User: The target is a peptidylprolyl isomerase from a candidate division KSB1 bacterium: MKPEADHIEVQHILIGFYGSLPGQSLNRPQSEAEALAKQVFEQAQQGADFDALVRQYSNDAYPGRYKLANAGVATTEGEYDRRMMVTGFGDVAFQLEVGEIGMAAYDPEKSKYGWHIIKRLQ

The starting binder is an antibody Fv: VH: DVQLVESGGGLVQPGGSRKLSCAASGFTFSNSQMHWVRQAPEKGLEWVAYINADGDKTYYADTVKGRFTISRDNPKNTLFLQMTSLRSEDTAMYYCARSHPPFPGLSGFMDVWGAGTTVTVSS VL: DIQLTQSPASLAVSLGQRVTISCRASESVEFHGFNFMQWYQQKPGQPPKLLIYAADFLESGVPARFSGSGSGTDFSLNIHPVEEDDIAMYFCQQDLIIPLTFGGGTKLEIK

Modelled complex:
């Protein structure tokens, strides 16, 4: 594993499914969410405008940008503790290089809301 | 410094109208979700309205729906609350507040608040 | 709508004591193991200030003598030791379901 930064900033696309998100009426089943997430991830890796993909596909609120402090690091203004995010999100996000895009796949324990396509901004 | 400054309050008669402004500075306003929250004298807090970063999604408390309109001018870093058909029960301190939406969805906690502007609806 | 009921409505304590303020939600505010509950402090003449988000995460710059706990429908704000600077109203707030709602508030005084 690469050494993790103390502070990062990321943007993500959340692809959810029926029953995975609070307060949202998503109709797509889990298998369709998986297929969509892989499709959007491929577009992002091929250089598509990530911010535009967030607007088009994300089930999280736009812009989906988060400043994160790593575990055991004091937060500064506007930052969330890494533990505020699902475990799968943090495990991917803190291993990305600046500009790199990764995916935290749905997992019933580690990534309960669905698929997160994550771009490290800083 | 991150700052929100409300203006436009004052005395208004029942049935009247008033437009509140909230000037934002020290952060990227166009990336933030915004709220209006009010507090009647010696009372608790009541959420009034929400607007997303792009301004194309809004929600209102039932007590103000159809009378109040939240809007934003992102180039000018300004949030607005247009109030019409004002009633005595609308008398309150009105705060604007920034939220960082935790994923997933709309949910968000309000991490920056303005000092508020008072609207008094009285005959 | 999710109604939040705080108790007590007011209290007065001596400096250095422990204070526990309760917030009960009419419906669970927990989703996938995450609690959509905040605590705010409002000092006289000031706007609210965020203390605790997601039930037990301390906002940046908030003293460690503040802590949050609970899950589902029952939540608590704990202050230990109480200091004079803590004279304020305290509000809980849920953000799981629109409309966003606040508790009725708890007034803390030093006797």
């Amino acid at each position: 594993m690469k050494p993790e930064a103390d502070h990062i900033e990321v943007q993500h696309i959340l692809i959810g499914f029926y029953g995975s998100l609070p307060g949202q009426s998503l109709n797509r089943p889990q298998s369709e969410a998986e297929a969509l997430a892989k499709q959007v991830f491929e577009q992002a890796q091929q250089g598509a405008d990530f911010d535009a993909l967030v607007r088009q596909y994300s089930n999280d609120a736009y812009p989906g940008r988060y400043k994160l402090a790593n575990a055991g690091v004091a937060t500064t203004e506007g930052e969330y503790d890494r533990r505020m995010m699902v475990t799968g999100f943090g495990d991917v996000a803190f291993q990305l290089e600046v500009g790199e895009i990764g995916m935290a796949a749905y997992d019933p324990e580690k990534s309960k809301y669905g698929w997160h396509i994550i771009k490290r901004l800083q | 410094d991150v700052q929100l400054v409300e203006s436009g309050g004052g005395l208004v008669q029942p049935g009247g109208s008033r437009k509140l402004s909230c000037a934002a500075s020290g952060f990227t306003f166009s990336n933030s979700q915004m709220h209006w929250v009010r507090q009647a004298p010696e009372k608790g807090l009541e959420w009034v309205a929400y607007i997303n970063a792009d301004g194309d999604k809004t929600y209102y408390a039932d007590t103000v729906k159809g009378r109040f309109t939240i809007s934003r001018d992102n180039p000018k870093n300004t949030l607005f609350l247009q109030m019409t058909s004002l009633r005595s029960e609308d008398t309150a301190m009105y705060y604007c507040a920034r939220s960082h939406p935790p994923f997933p969805g709309l949910s968000g906690f309000m991490d920056v608040w303005g000092a508020g502007t008072t609207v008094t609806v009285s005959s | 709508d999710i109604q939040l009921t705080q108790s007590p409505a007011s209290l007065a304590v001596s400096l250095g004591q422990r204070v526990t303020i309760s917030c009960r939600a009419s419906e669970s505010v927990e989703f996938h193991g995450f609690n959509f509950m905040q605590w705010y402090q409002q000092k006289p003449g000031q706007p609210p200030k965020l203390l605790i988000y997601a039930a037990d995460f301390l906002e940046s710059g908030v003293p460690a003598r503040f802590s949050g706990s609970g899950s589902g429908t029952d939540f608590s704000l704990n202050i230990h030791p109480v200091e004079e600077d803590d004279i304020a109203m305290y509000f809980c707030q849920q953000d799981l379901i629109i409309p966003l709602t606040f508790g009725g508030g708890t007034k803390l005084e030093i006797k």

Where do they meet?

Model: All structures and binding outcomes here come from computation, not measurement. Residues are numbered sequentially along each chain, not by an antibody scheme.

Heavy F103, in CDR-H3, sits in a pocket formed by target H12, Y66, M85, V86, Y113 and H116. CDR-L1 lies against target S20 to P22 and Y113, while residues from both chains gather around target M84. Heavy D54 and R98 form salt bridges with target R55 and E77, respectively.

User: What does light F36L do in the first round?

Model: Predicted binding is greatly reduced, so the starting design remains the template. Light F36, in CDR-L1, only grazes target P22 and Y113, yet with leucine the complex cannot be modelled reliably. Such faint contacts don't explain the loss; the ring may support neighbouring binder loops.

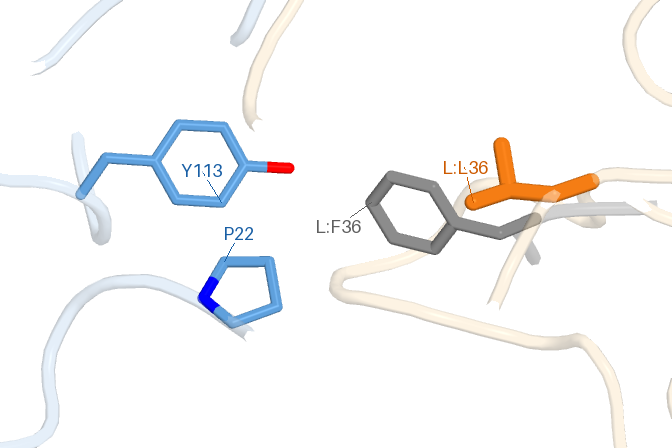
Light F36L near target P22 and Y113, with the old side chain gray, the new one orange and target residues blue. These views use one predicted model apiece and draw its polar contacts as dashes; the text follows the consensus of the predictions, so the two can differ.

User: How about light Y53F/L96I?

Model: The pair reduces predicted binding and is dropped. Framework position 53 still touches target M84 without its hydroxyl, but isoleucine in CDR-L3 loses leucine's contact with target P22. Heavy P104 also leaves that proline, and light H32 loses its hydrogen bond to target S20. A looser hold on this loop may be responsible, though neither mutation is tested alone.

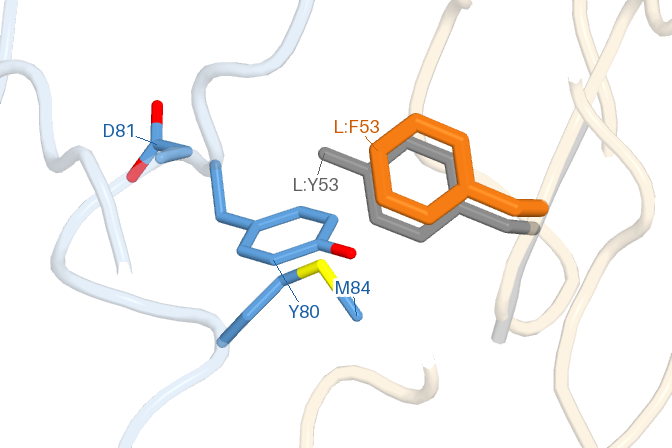
Light Y53F beside target Y80, D81 and M84.

User: And heavy F103Y with light H32K?

Model: Predicted binding is improved, and both enter the template. Heavy Y103 keeps the pocket contacts and adds target M84. In CDR-L1, light K32 gives up histidine's hydrogen bond to target S20 but lies against S20, K112 and Y113, bonding to K112 through its own backbone. Heavy A53 also comes to touch target Y62. Either mutation could account for the gain.

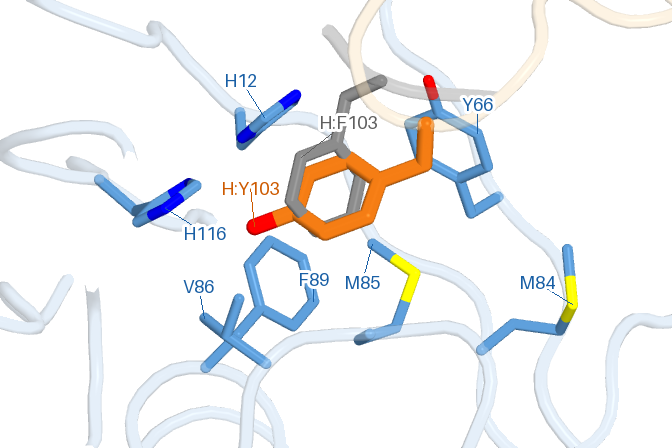
Heavy F103Y among target H12, Y66, M84, M85, V86 and H116.

User: What happens with heavy A53Y?

Model: It improves predicted binding and is carried forward. This CDR-H2 position contacts target Y62 before and after, but a ring presumably covers more of it than a methyl group does. Light S60 gains hydrogen bonds to the backbone of target T76 and E77. The gain comes despite the loss of both starting salt bridges.

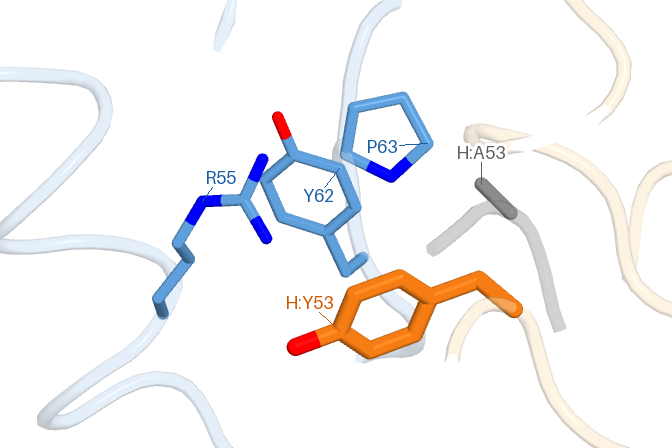
Heavy A53Y with target R55, Y62 and P63.

User: What about heavy Y53F/P104S/F109Y plus light F31Q?

Model: Predicted binding is sharply reduced, and the template stays. In it, heavy Y53 meets target Y62, heavy P104 meets L21 and Y113, and heavy F109 meets Y80 and M84. Light F31 covers target S20 to P22 and Y113. The mutant has no dependable placement, so its contacts are unknown. Polar replacements may spoil this nonpolar packing, but no single mutation can be blamed.

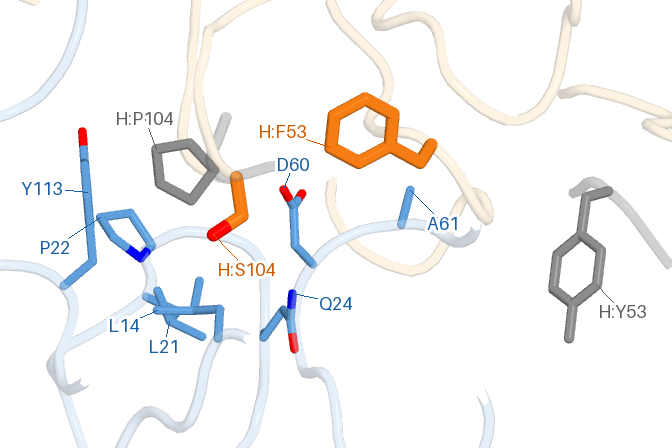
Heavy Y53F/P104S, with target residues including L21, P22, D60 and Y113.

User: How does heavy Y103L fare?

Model: With leucine, predicted binding is reduced, so tyrosine stays. In the current template the ring rests against target M85, V86 and H116, whereas leucine merely brushes D60 and Y66. It is hydrophobic, but its short, branched shape probably reaches too little of the pocket.

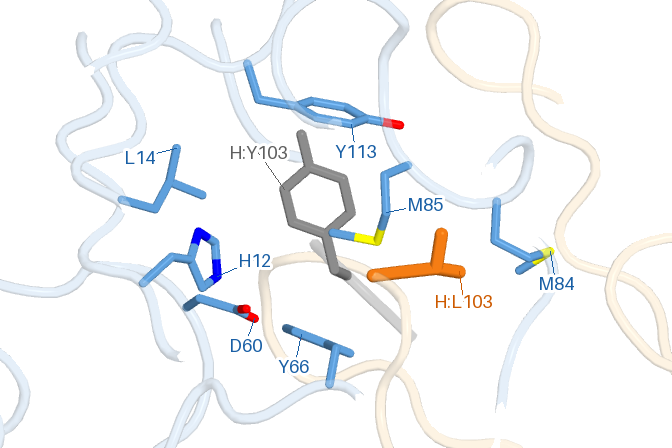
Heavy Y103L amid target H12, D60, Y66, M85 and Y113.

User: This round has heavy N31D/H100R/P102M/Y103M. What is the result?

Model: Together they improve predicted binding and become the template. In CDR-H1, heavy D31 keeps asparagine's contact with target P63. In CDR-H3, R100 retains histidine's contact with target Y80, adds a hydrogen bond to it and reaches G78. Heavy M102 settles against target M84, which proline only skimmed.

Heavy M103 contacts target H12, D60, M85, F89 and H116, and its backbone bonds to Y66. A flexible, unbranched chain may reach where leucine cannot, although the credit belongs to the whole set.

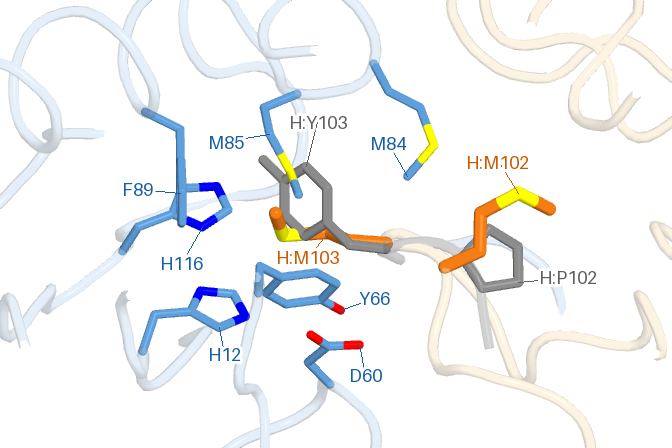
Heavy P102M/Y103M with target H12, D60, Y66, M84, M85, F89 and H116.

User: And heavy P104G?

Model: Predicted binding is improved, so glycine is kept. Proline's contacts with target P22 and Y113 give way to a backbone hydrogen bond to target D60. Glycine has the amide hydrogen that proline lacks and much more freedom to turn, which may allow this bond. Heavy P101 gains target A61 and light F34 gains M85 and V86, though the hydrogen bonds from heavy R100 to target Y80 and heavy M103 to target Y66 disappear.

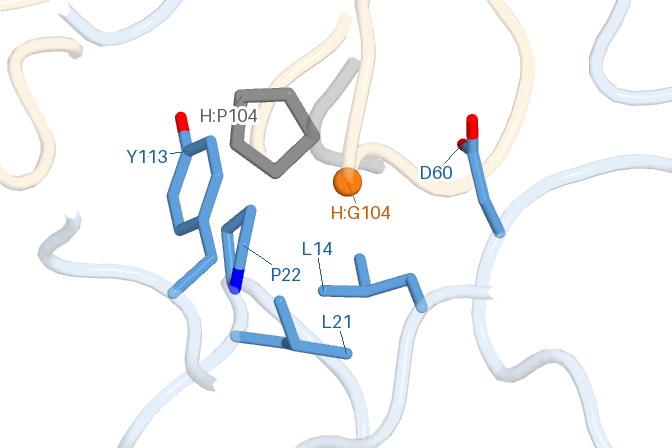
Heavy P104G near target L14, L21, P22, D60 and Y113.

User: What comes of heavy Y53R/R100S with light F36E/F57L?

Model: A large reduction in predicted binding, and none is retained. In the template, heavy Y53 touches target Y62 and heavy R100 bonds to the backbone of G78. Light F36 touches target P22, and light F57, in CDR-L2, lies across D81, R83 and M84. No trustworthy arrangement emerges for the mutant. Removing several rings plausibly strips away packing, but the individual costs are unknown.

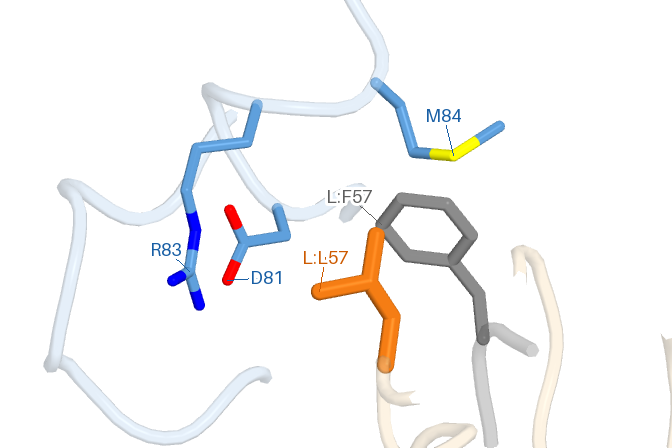
Light F57L beside target D81, R83 and M84.

User: How about heavy D31Y/R100V with light F31W/F34K?

Model: Predicted binding is far lower, so the template holds. Heavy Y31 touches target Y62, P63 and R65, but forfeits the salt bridge that D31 now makes with R65. Heavy V100 touches target Y80 instead of bonding to G78. Light W31 loses target S20. Light K34 trades phenylalanine's spread over target M84, M85, V86 and Y113 for a hydrogen bond to the M84 backbone. Lost polar pairings and a charge on a nonpolar patch may all contribute.

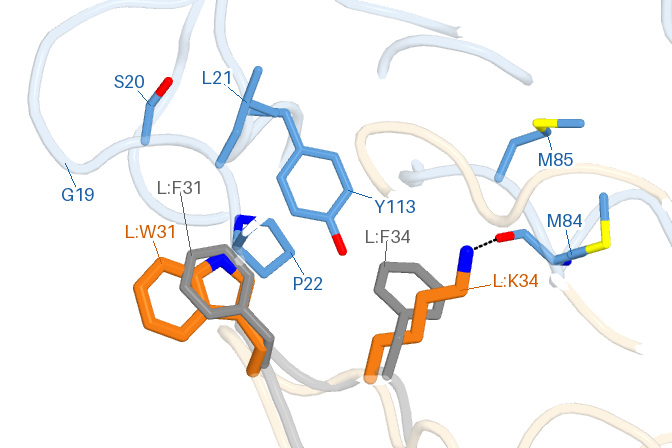
Light F31W/F34K with target S20, L21, P22, M84, M85 and Y113.

User: What does heavy Y53W/P101R do?

Model: It reduces predicted binding and is set aside. Heavy W53 keeps target Y62 and adds R55. Heavy R101 forms a salt bridge with target D60 but loses proline's contact with Y66. Target E77 regains its bridge with heavy R98, yet also comes close to the like-charged heavy D111. These mixed changes don't clearly explain the result.

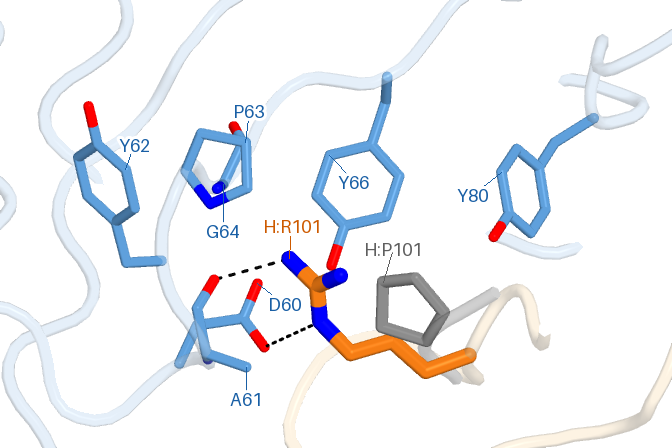
Heavy P101R among target D60, A61, Y66 and Y80.

User: And heavy R100W alone?

Model: Predicted binding is strongly reduced, and arginine stays. Tryptophan leans on target Y80 and loses the hydrogen bond to the G78 backbone. Light K32 also loses a hydrogen bond to target K112, and light F36 leaves P22. Histidine and valine at heavy 100 touched Y80 too, so arginine's advantage seems to be its reach to G78 with a hydrogen-bond donor.

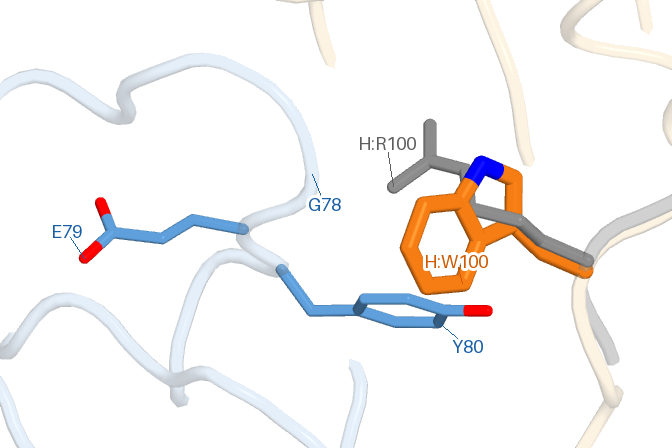
Heavy R100W next to target G78, E79 and Y80.

User: What about light F34M?

Model: Predicted binding is essentially unchanged, and the template keeps phenylalanine. In this CDR-L1 position, methionine holds target M84 but gives up M85, V86 and Y113. That suggests nonpolar contact with M84 is enough here.

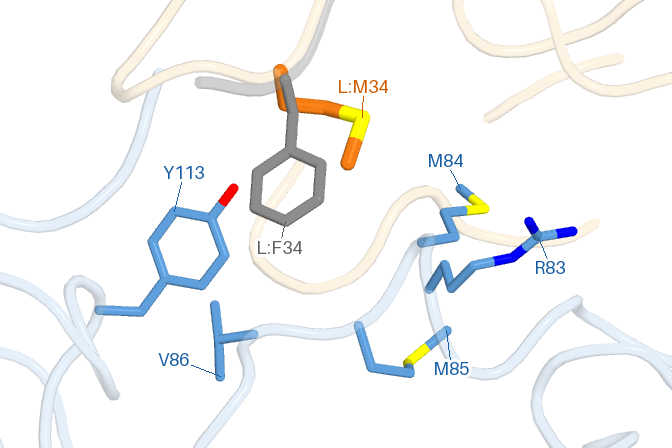
Light F34M with target R83, M84, M85, V86 and Y113.

User: How does heavy M102V/F109Y turn out?

Model: This round reduces predicted binding, so neither is adopted. Heavy V102 loses methionine's contact with target M84 and scarcely reaches D60 and Y66. Heavy Y109, also in CDR-H3, keeps target Y80 and adds M84. The bond from heavy G104 to target D60 disappears. Valine's shorter reach or a shifted loop could be the cause, but the mutations aren't separated.

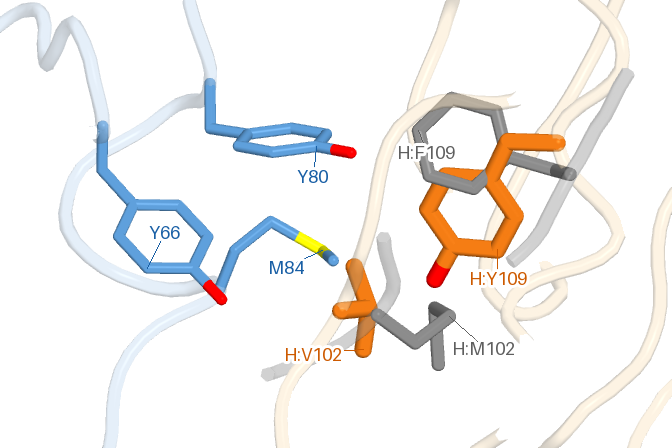
Heavy M102V/F109Y near target Y66, Y80 and M84.

User: And heavy P101L/M102W?

Model: Predicted binding is reduced, leaving the template as it is. Heavy L101 keeps proline's contacts and adds target G64 and R65, while heavy W102 still meets M84. Light F34 loses target M85, but the contacts offer little explanation. Perhaps the loop depends on proline's rigidity or accommodates the added bulk poorly.

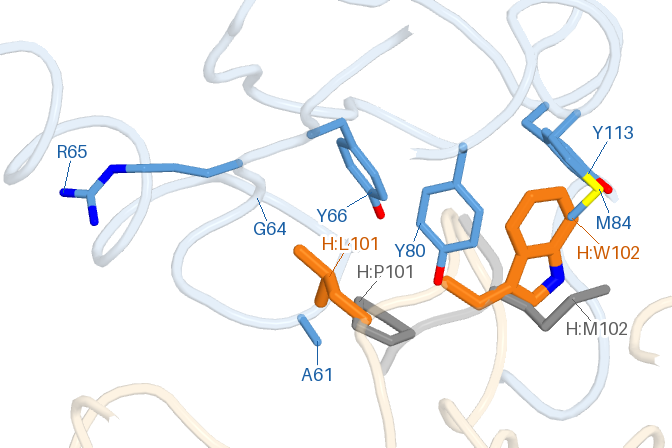
Heavy P101L/M102W with target A61, G64, R65, Y66, Y80 and M84.

User: Which design is best overall?

Model: The template established by heavy P104G, whose predicted binding is greatly improved over the start: VH: DVQLVESGGGLVQPGGSRKLSCAASGFTFSDSQMHWVRQAPEKGLEWVAYINYDGDKTYYADTVKGRFTISRDNPKNTLFLQMTSLRSEDTAMYYCARSRPMMGGLSGFMDVWGAGTTVTVSS VL: DIQLTQSPASLAVSLGQRVTISCRASESVEFKGFNFMQWYQQKPGQPPKLLIYAADFLESGVPARFSGSGSGTDFSLNIHPVEEDDIAMYFCQQDLIIPLTFGGGTKLEIK

It carries heavy N31D/A53Y/H100R/P102M/F103M/P104G and light H32K, and its interface is modelled with confidence.

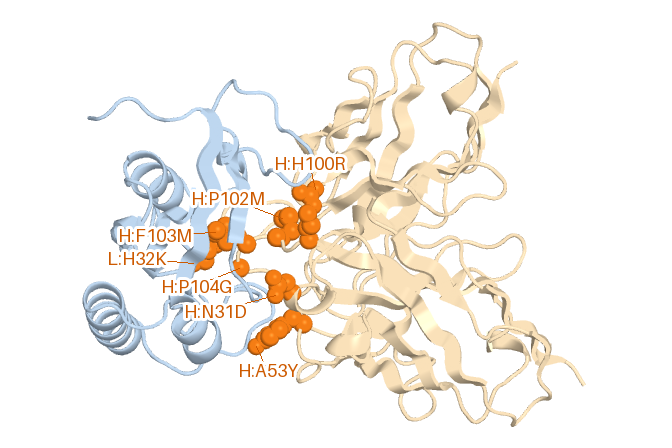
The whole final complex, with the target pale blue, the binder pale orange and side chains that differ from the start as orange spheres.

User: So what does this target want from a binder?

Model: The predictions favor a CDR-H3 that combines nonpolar packing with backbone hydrogen bonds. Heavy 103 suits methionine or an aromatic ring in the pocket around target H12, Y66 and M85. Single mutations support arginine at heavy 100 reaching target G78, glycine at heavy 104 bonding to D60 and, in CDR-H2, tyrosine at heavy 53 against Y62.

Support comes only from combined mutations for heavy D31 beside target R65, heavy P101 on Y66, heavy M102 on M84, heavy F109 on Y80 and light K32 at K112. The same holds for the rings of light F31 on the target's S20 to P22 loop and light F57 near M84. Light 36 favors phenylalanine, while light 34 accepts phenylalanine or methionine.

The predictions disfavor leucine at heavy 103 or light 36, tryptophan at heavy 100, and sets of mutations that replace interface rings with polar or charged side chains. Extra contacts or salt bridges alone do not reliably improve predicted binding.